Interviewer: What surface does the binder cover on this target, an Fe-S-cluster oxidoreductase from Criblamydiaceae, or possibly one domain of it?

The target sequence is: MSNSLKVMDDNPWYHKGLRFKCTGCGKCCGGSPGAVWLSKQDVERISKYLHLSENEFLEKYTHRIDGRLSLKEKENYDCILLVDNQCSIYSIKPRQCTTYPFWNHILASKENWEEAKNFCEGINEEAPLISFEEIQKNL

The starting minibinder, 63 residues long, is: NLEEMKRKSFNAATKYIYAKYYGKAAAPYSEKELEKKVKKYKKLLSKEDFDEVMEYAERVISQ

A model of the two together, with the target as the first chain:
């Protein structure tokens, strides 16, 4: 394997940190089909926040994709909880959404990060520096 | 050149694997479009190189 495919965990290309701060723009919550995977802890936290029983939350807002629990989508593929281009549960987002953009595929290369920068408003030169150690907490 | 092609194949593979298994938030591309890109590199790379790229991409995503 060439140097361009070296193991990422020895000295990741982002070892000096990355600039990010969520603006709440809602772009990552819609526009294409996909899944927002929910842990049991996500279900518990979100149902309490919405003043629903867990069963009511599961019935109204979730479905299964190949046996895995996900939030539902609207017909236009927006997340079911995206309202007026904002996440209606922003303060208690699922872990998947809270850890964005520090996901394995986005961090897999500088090129993938630059592509995320093109549509995520929070990735910009004015954003605060998120340290390598803090990034790793999201993985 | 070969190293650039491997890098582009790796970038496409990570997006495809992620979109298939982990969700939508950062993937402006459809799974079908990503599958087409990965198949393109499958034809352009040797089988050995393509398989190596795919295995590495799986490891990166599954961390």
């Amino acid at each position: 394997m060439s140097n361009s495919l070296k193991v990422m965990d020895d000295n990741p290309w982002y070892h000096k940190g990355l600039r990010f701060k969520c603006t709440g723009c809602g772009k990552c919550c819609g526009g294409s089909p996909g899944a927002v995977w929910l842990s049991k802890q996500d279900v518990e936290r979100i149902s309490k926040y919405l003043h629903l029983s867990e069963n009511e939350f599961l019935e109204k807002y979730t479905h299964r994709i190949d046996g895995r629990l996900s939030l539902k989508e609207k017909e236009n593929y927006d997340c079911i909880l995206l309202v007026d281009n904002q996440c209606s549960i922003y303060s208690i987002k699922p872990r998947q959404c809270t850890t964005y953009p520090f996901w394995n595929h986005i961090l897999a290369s500088k090129e993938n990060w630059e592509e995320a920068k093109n549509f995520c408003e929070g990735i910009n030169e004015e954003a605060p520096l998120i340290s390598f150690e803090e990034i790793q907490k999201n993985l | 050149n070969l190293e650039e092609m491997k890098r582009k194949s790796f970038n496409a593979a990570t997006k495809y694997i992620y979109a298939k298994y982990y969700g939508k938030a950062a993937a402006p591309y459809s799974e079908k479009e990503l599958e087409k890109k990965v198949k393109k590199y499958k034809k352009l790379l040797s089988k050995e190189d393509f398989d190596e790229v795919m295995e590495y991409a799986e490891r990166v995503i599954s961390q």

Designer: The site spans the target's N-terminus, several loops and a helical stretch toward its C-terminus. The structures and binding changes all come from computer modelling, with nothing measured at the bench.

Interviewer: Each trial alters the best binder so far, the parent sequence. What comes of Y18W+A25R+A27M?

Designer: Computed binding goes up sharply, and this becomes the parent sequence. The start has no dependable placement on the target. Now Trp18, on the binder's first helix, lies against target Trp103 and His105, and Met27, in the following loop, also meets His105. Nearby Arg25 forms a salt bridge with target Glu73 and hydrogen bonds to the backbone of Cys29 and Tyr77. Larger side chains plausibly supply anchors, though the three swaps share the credit.

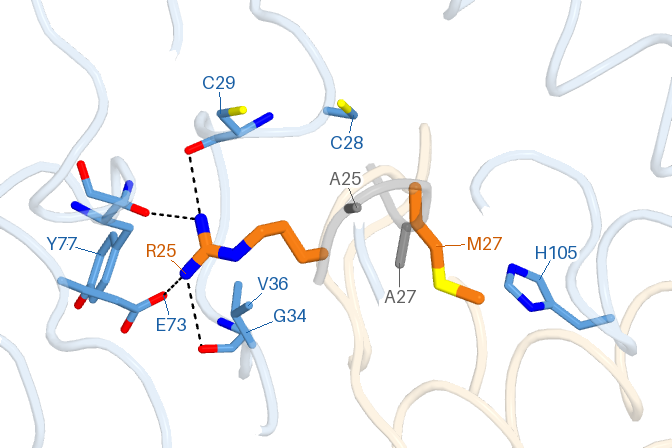
A25R+A27M near target Cys29, Glu73, Tyr77 and His105, with old side chains gray, new ones orange and target residues blue. Here and below, any dashes link polar atoms that lie close in one sampled model; the text follows the consensus of the predictions, so the two can differ.

Interviewer: What about N11S, on the first helix?

Designer: It is predicted to be very damaging. Asn11 hydrogen bonds to target Ser109 and Glu111, whereas serine bonds only to Asn112. Binder Arg7 also loses its salt bridge with Glu111. Serine is probably too short to replace the amide's bonds.

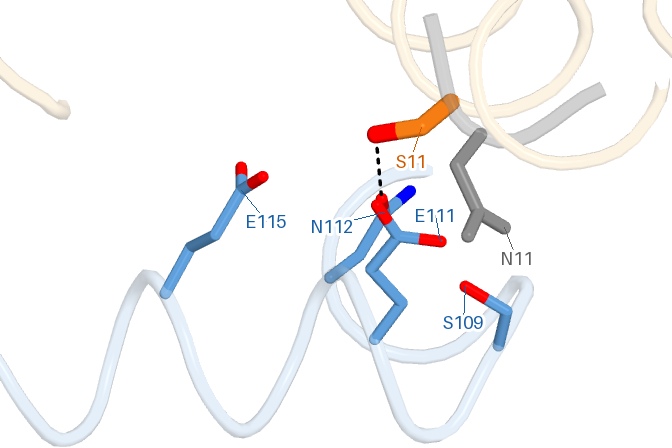
N11S beside target Ser109, Glu111 and Asn112.

Interviewer: How does W18F+A26S+V60I fare?

Designer: Computed binding falls steeply. Phe18 keeps tryptophan's partners, but Ser26 loses alanine's contact with target Trp103. On the third helix, Ile60 gives up valine's packing against target Val7 and Met8 and only grazes Asn104 and Ala108. The fit appears looser in several places, with no single swap to blame.

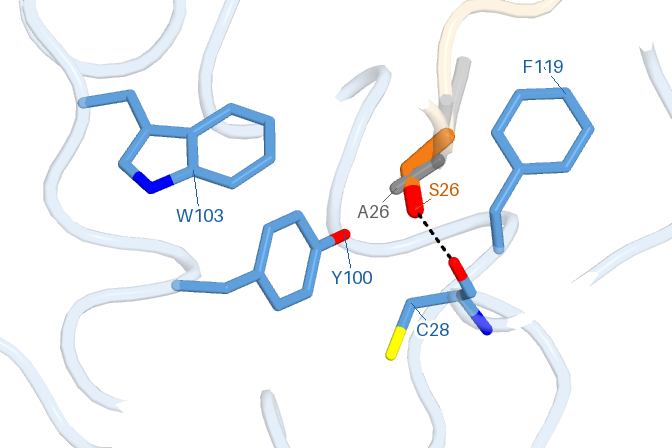
A26S among target Cys28, Tyr100 and Trp103.

Interviewer: And R7Q+N11E+A26G?

Designer: These are expected to hurt badly, leaving no reliable pose. Gln7 lacks the charge for arginine's salt bridge to target Glu111, and Glu11 would put a negative charge beside that same acid. Repulsion is a reasonable guess, although Gly26 also removes a packing methyl group.

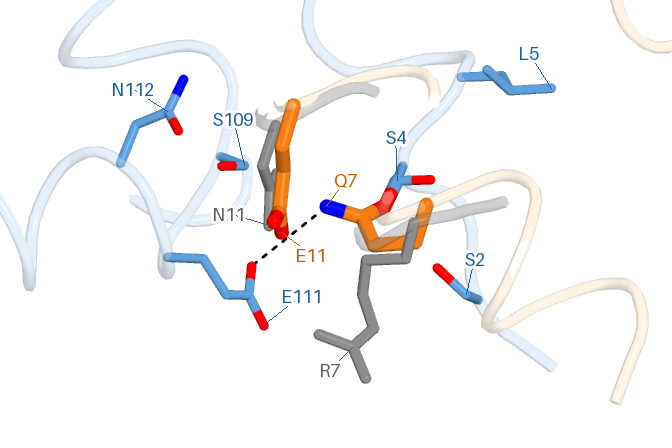
R7Q+N11E near target Ser109, Glu111 and Asn112.

Interviewer: What happens with E3D+K15E+A26F?

Designer: The predicted damage is severe, and the binder's placement becomes uncertain. Glu3 only brushes the target's N-terminus, but Lys15 pairs with target Glu115, so reversing its charge may cause repulsion. Phenylalanine might also crowd the space Ala26 occupies.

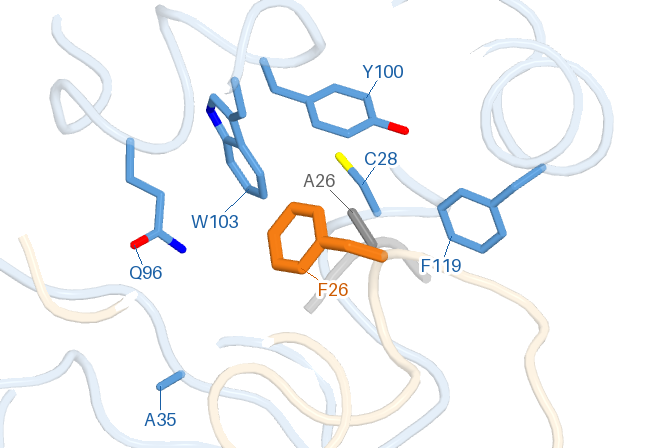
A26F beside target Cys28, Tyr100 and Trp103.

Interviewer: What does A26G do alone?

Designer: It is predicted to be tolerated, with essentially no change, so the parent sequence stays. Alanine's packing against target Cys28, Tyr100 and Trp103 gives way to a backbone hydrogen bond with Cys28. That methyl group seems dispensable, as does the bond from binder Asn11 to target Glu111, which also disappears. This points to the swaps at 7 and 11 in the earlier glycine trial.

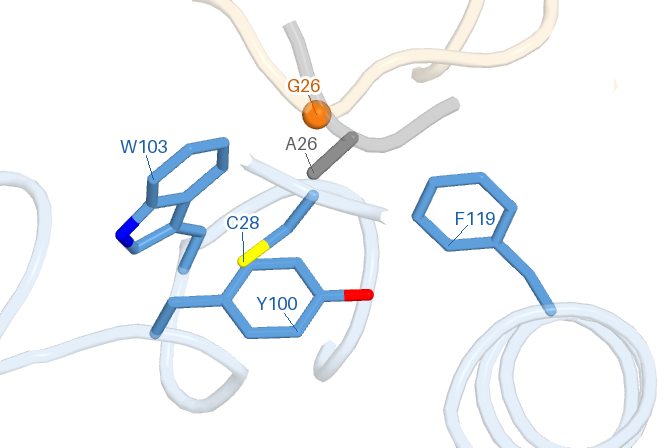
A26G near target Cys28, Tyr100 and Trp103.

Interviewer: Where does R7K+W18F+R25P lead?

Designer: To a large drop in computed binding, without a trustworthy pose. Lys7 keeps its charge and Phe18 stays aromatic, but both are smaller. Pro25 cannot reproduce arginine's salt bridge to target Glu73 or its side-chain hydrogen bonds, which makes it my main suspect.

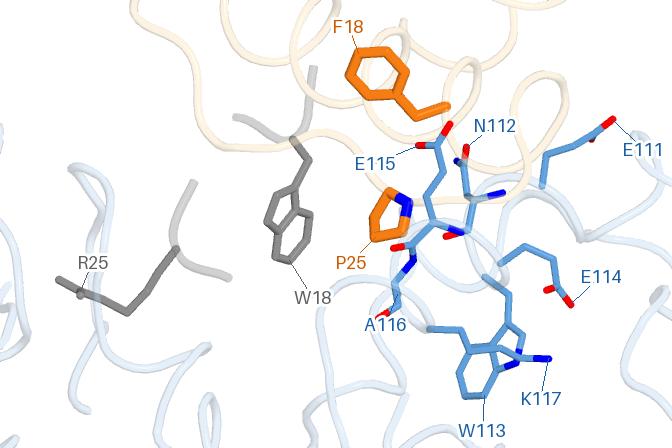
W18F+R25P laid onto the parent's pose, with target residues Glu111 through Lys117 drawn.

Interviewer: What is the outcome for N11H+Y22F+P28N?

Designer: The trio is expected to hurt greatly, and no convincing complex forms. Binder Tyr22 and Pro28 make only glancing contact with target Trp37 and Phe119. Histidine's ring may fit poorly where Asn11 bonds to target Ser109, though losing proline could also loosen the binder's loop.

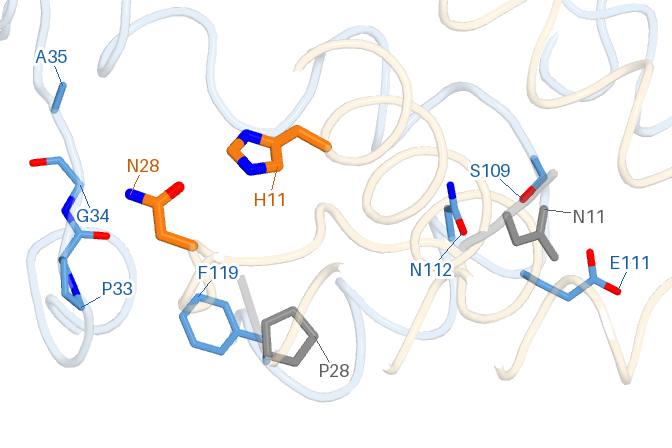
N11H+P28N laid onto the parent's pose, near target Ser109, Glu111 and Phe119.

Interviewer: How about R7K+F10S+Y56M?

Designer: Computed binding goes far down, and the pose is unresolved. Binder Phe10 rests on target Leu5 and Ala108, while Tyr56, on the third helix, packs against Leu5 and bonds to its backbone. Serine removes most of the nonpolar surface and methionine has no hydroxyl, so that patch probably suffers twice, whatever Lys7 contributes.

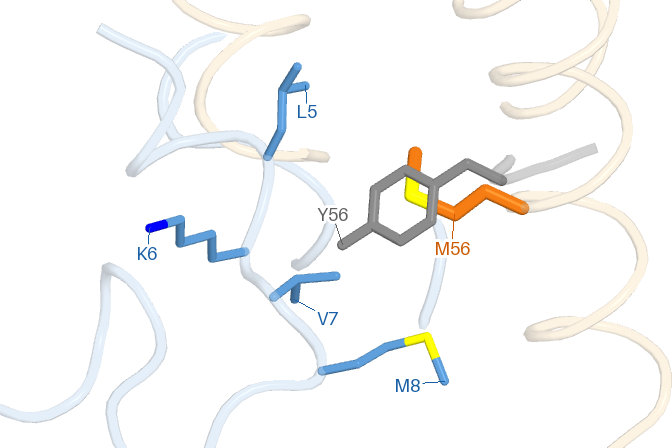
Y56M laid onto the parent's pose, beside target Leu5, Lys6 and Val7.

Interviewer: What follows from N11L+T14E+I61V?

Designer: They are predicted to be highly damaging, with no settled placement. Leucine cannot make Asn11's side-chain hydrogen bonds. Thr14 nestles against target His105 and Ala108 and bonds to Asn112, a space that may not suit a long, charged glutamate. Valine also shortens Ile61, which leans on target Asn104 and His105.

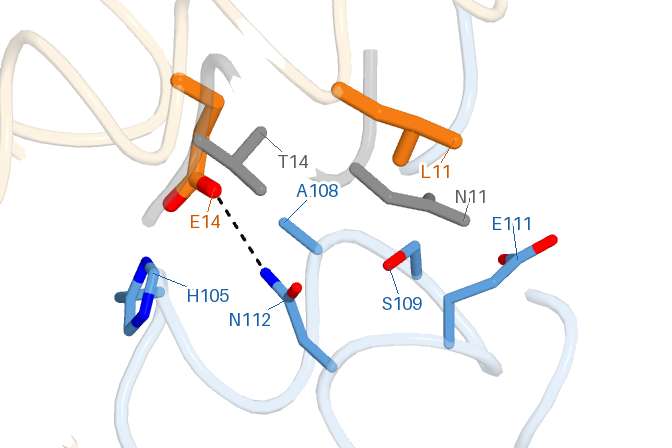
N11L+T14E near target His105, Ala108, Ser109 and Asn112.

Interviewer: And V60F by itself?

Designer: It is expected to hurt, plainly but less severely. The ring keeps valine's contact with target Met8 and reaches Asn104 and Ala108, but leaves Val7. Binder Gln63 also slips off Met8. The added bulk may shift the helix's end, so touching more residues need not mean fitting better.

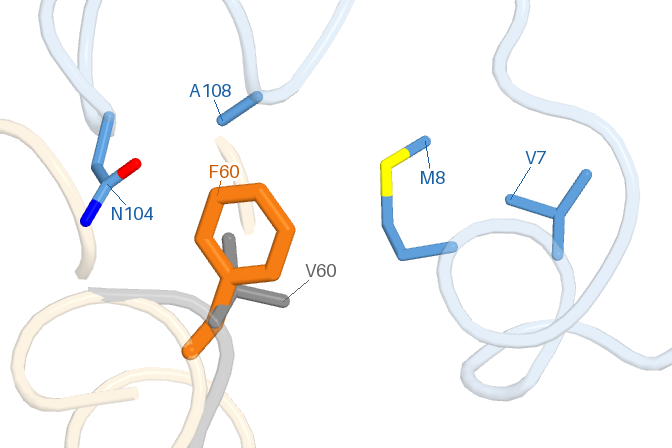
V60F among target Val7, Met8, Asn104 and Ala108.

Interviewer: What do F10V+A26V+P28R do?

Designer: Computed binding drops heavily, and no pose is dependable. Valine may fall short of target Leu5 and Ala108 at position 10, yet be too bulky at 26. Arg28 replaces a rigid loop residue that hardly meets the target. Their effects cannot be separated.

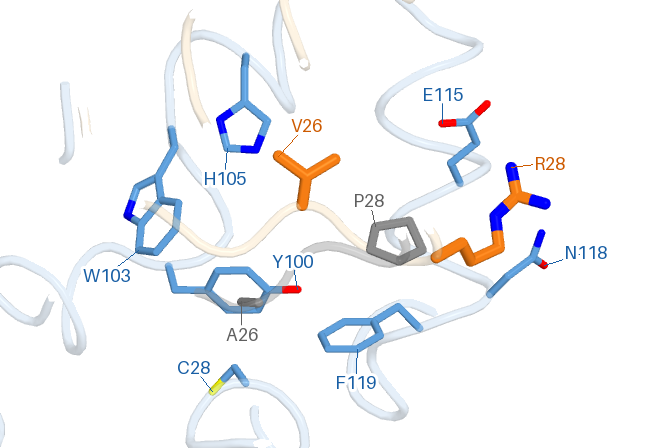
A26V+P28R laid onto the parent's pose, near target Cys28, Trp103 and Phe119.

Interviewer: What about F10L+W18L+K24R?

Designer: Again the predicted damage is large and the placement doubtful. Arg24 keeps the charge of a lysine that lies on target Pro33. The leucines replace flat aromatic rings, including the one against target Trp103 and His105, so being hydrophobic may not suffice there.

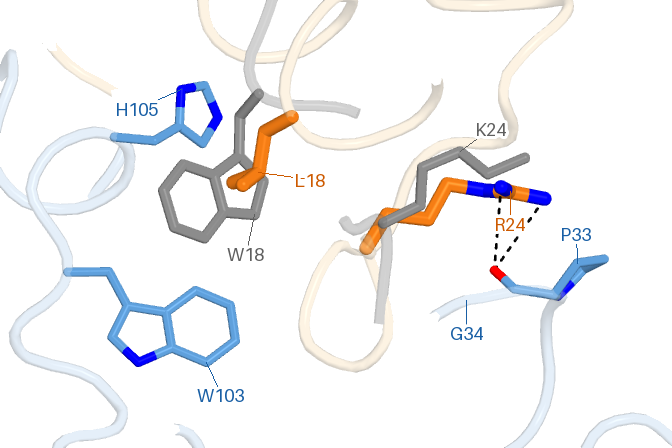
W18L+K24R near target Pro33, Trp103 and His105.

Interviewer: How does Y21R+Y22N+A26G fare?

Designer: It is predicted to be advantageous and becomes the parent sequence. At the first helix's end, Tyr21 has no steady contact and Tyr22 just skims target Trp37. Now Arg21 brushes Trp37, while Asn22 hydrogen bonds to it and makes a backbone bond with target Ala35. Gly26 touches only lightly and was neutral alone, so the gain likely involves the other swaps, perhaps through Asn22's bonds.

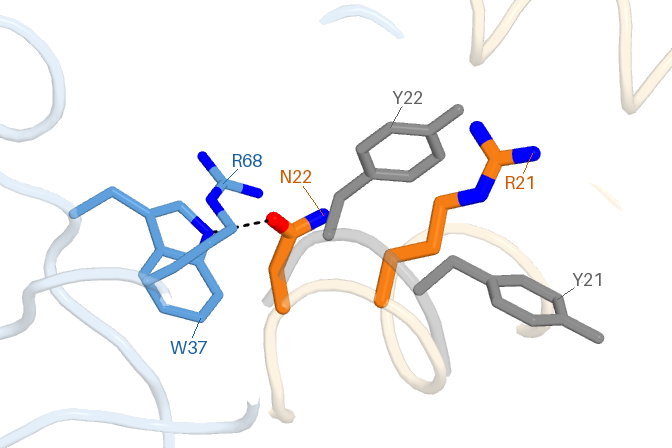
Y21R+Y22N near target Trp37 and Arg68.

Interviewer: And K24P, in the loop?

Designer: Computed binding goes up, and the parent sequence takes this swap too. In the parent, Lys24 makes backbone hydrogen bonds with target Ser32 and Pro33. Proline loses those and simply packs against Pro33, while binder Arg25 gains contact with target Gly30 and a bond to Ser32's backbone. Proline may stiffen the loop in a shape that presents the arginine well.

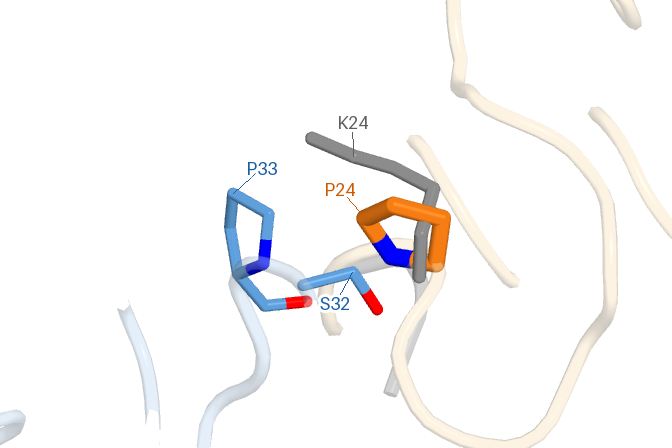
K24P beside target Ser32 and Pro33.

Interviewer: What comes of W18Y+R25M+Y56E?

Designer: They are expected to hurt a great deal. Tyr18 retains tryptophan's partners. Met25 keeps a backbone bond with target Pro33, but loses arginine's salt bridge to Glu73 and its bonds to Ser32, Gly34 and Tyr77. Glu56 abandons tyrosine's hold on target Leu5, Lys6 and Val7. Two anchors seem to weaken at once.

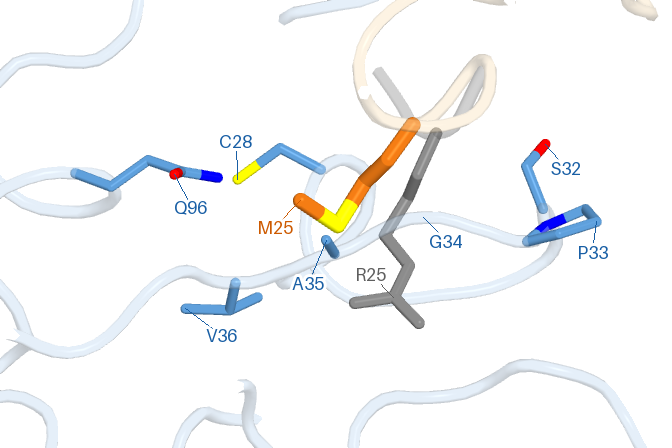
R25M near target Ser32, Pro33, Gly34 and Val36.

Interviewer: Which design comes out best overall?

Designer: The one carrying Y18W+Y21R+Y22N+K24P+A25R+A26G+A27M. It has a confidently modelled interface and far better predicted binding than the start.

Its sequence is: NLEEMKRKSFNAATKYIWAKRNGPRGMPYSEKELEKKVKKYKKLLSKEDFDEVMEYAERVISQ

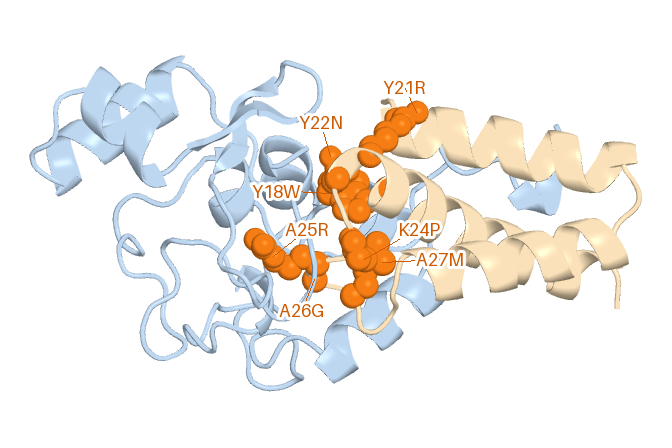
The final complex, with the target pale blue, the binder pale orange and side chains that differ from the start as orange spheres.

Interviewer: So what does this target want from a binder?

Designer: Along the first helix, the predictions favor positive Arg7 and Lys15 facing target Glu111 and Glu115, Asn11's amide at Ser109, and compact Thr14 near Ala108. They favor aromatic Phe10 against target Ala108 and Trp18 against Trp103 and His105, with polar Asn22 at Trp37.

In the binder's loop, they favor rigid Pro24, tiny glycine or alanine at 26, Met27 on target His105, and Arg25 reaching target Glu73 and the surrounding backbone. On the third helix, Tyr56 holds the target's N-terminal segment, while modestly sized Val60 and Ile61 sit by target Asn104.

They disfavor serine at 11 and phenylalanine at 60, each tested alone. Acids facing the target's glutamates, shrinking the aromatic anchors and removing Arg25 also look worth avoiding, though that evidence comes from combined swaps.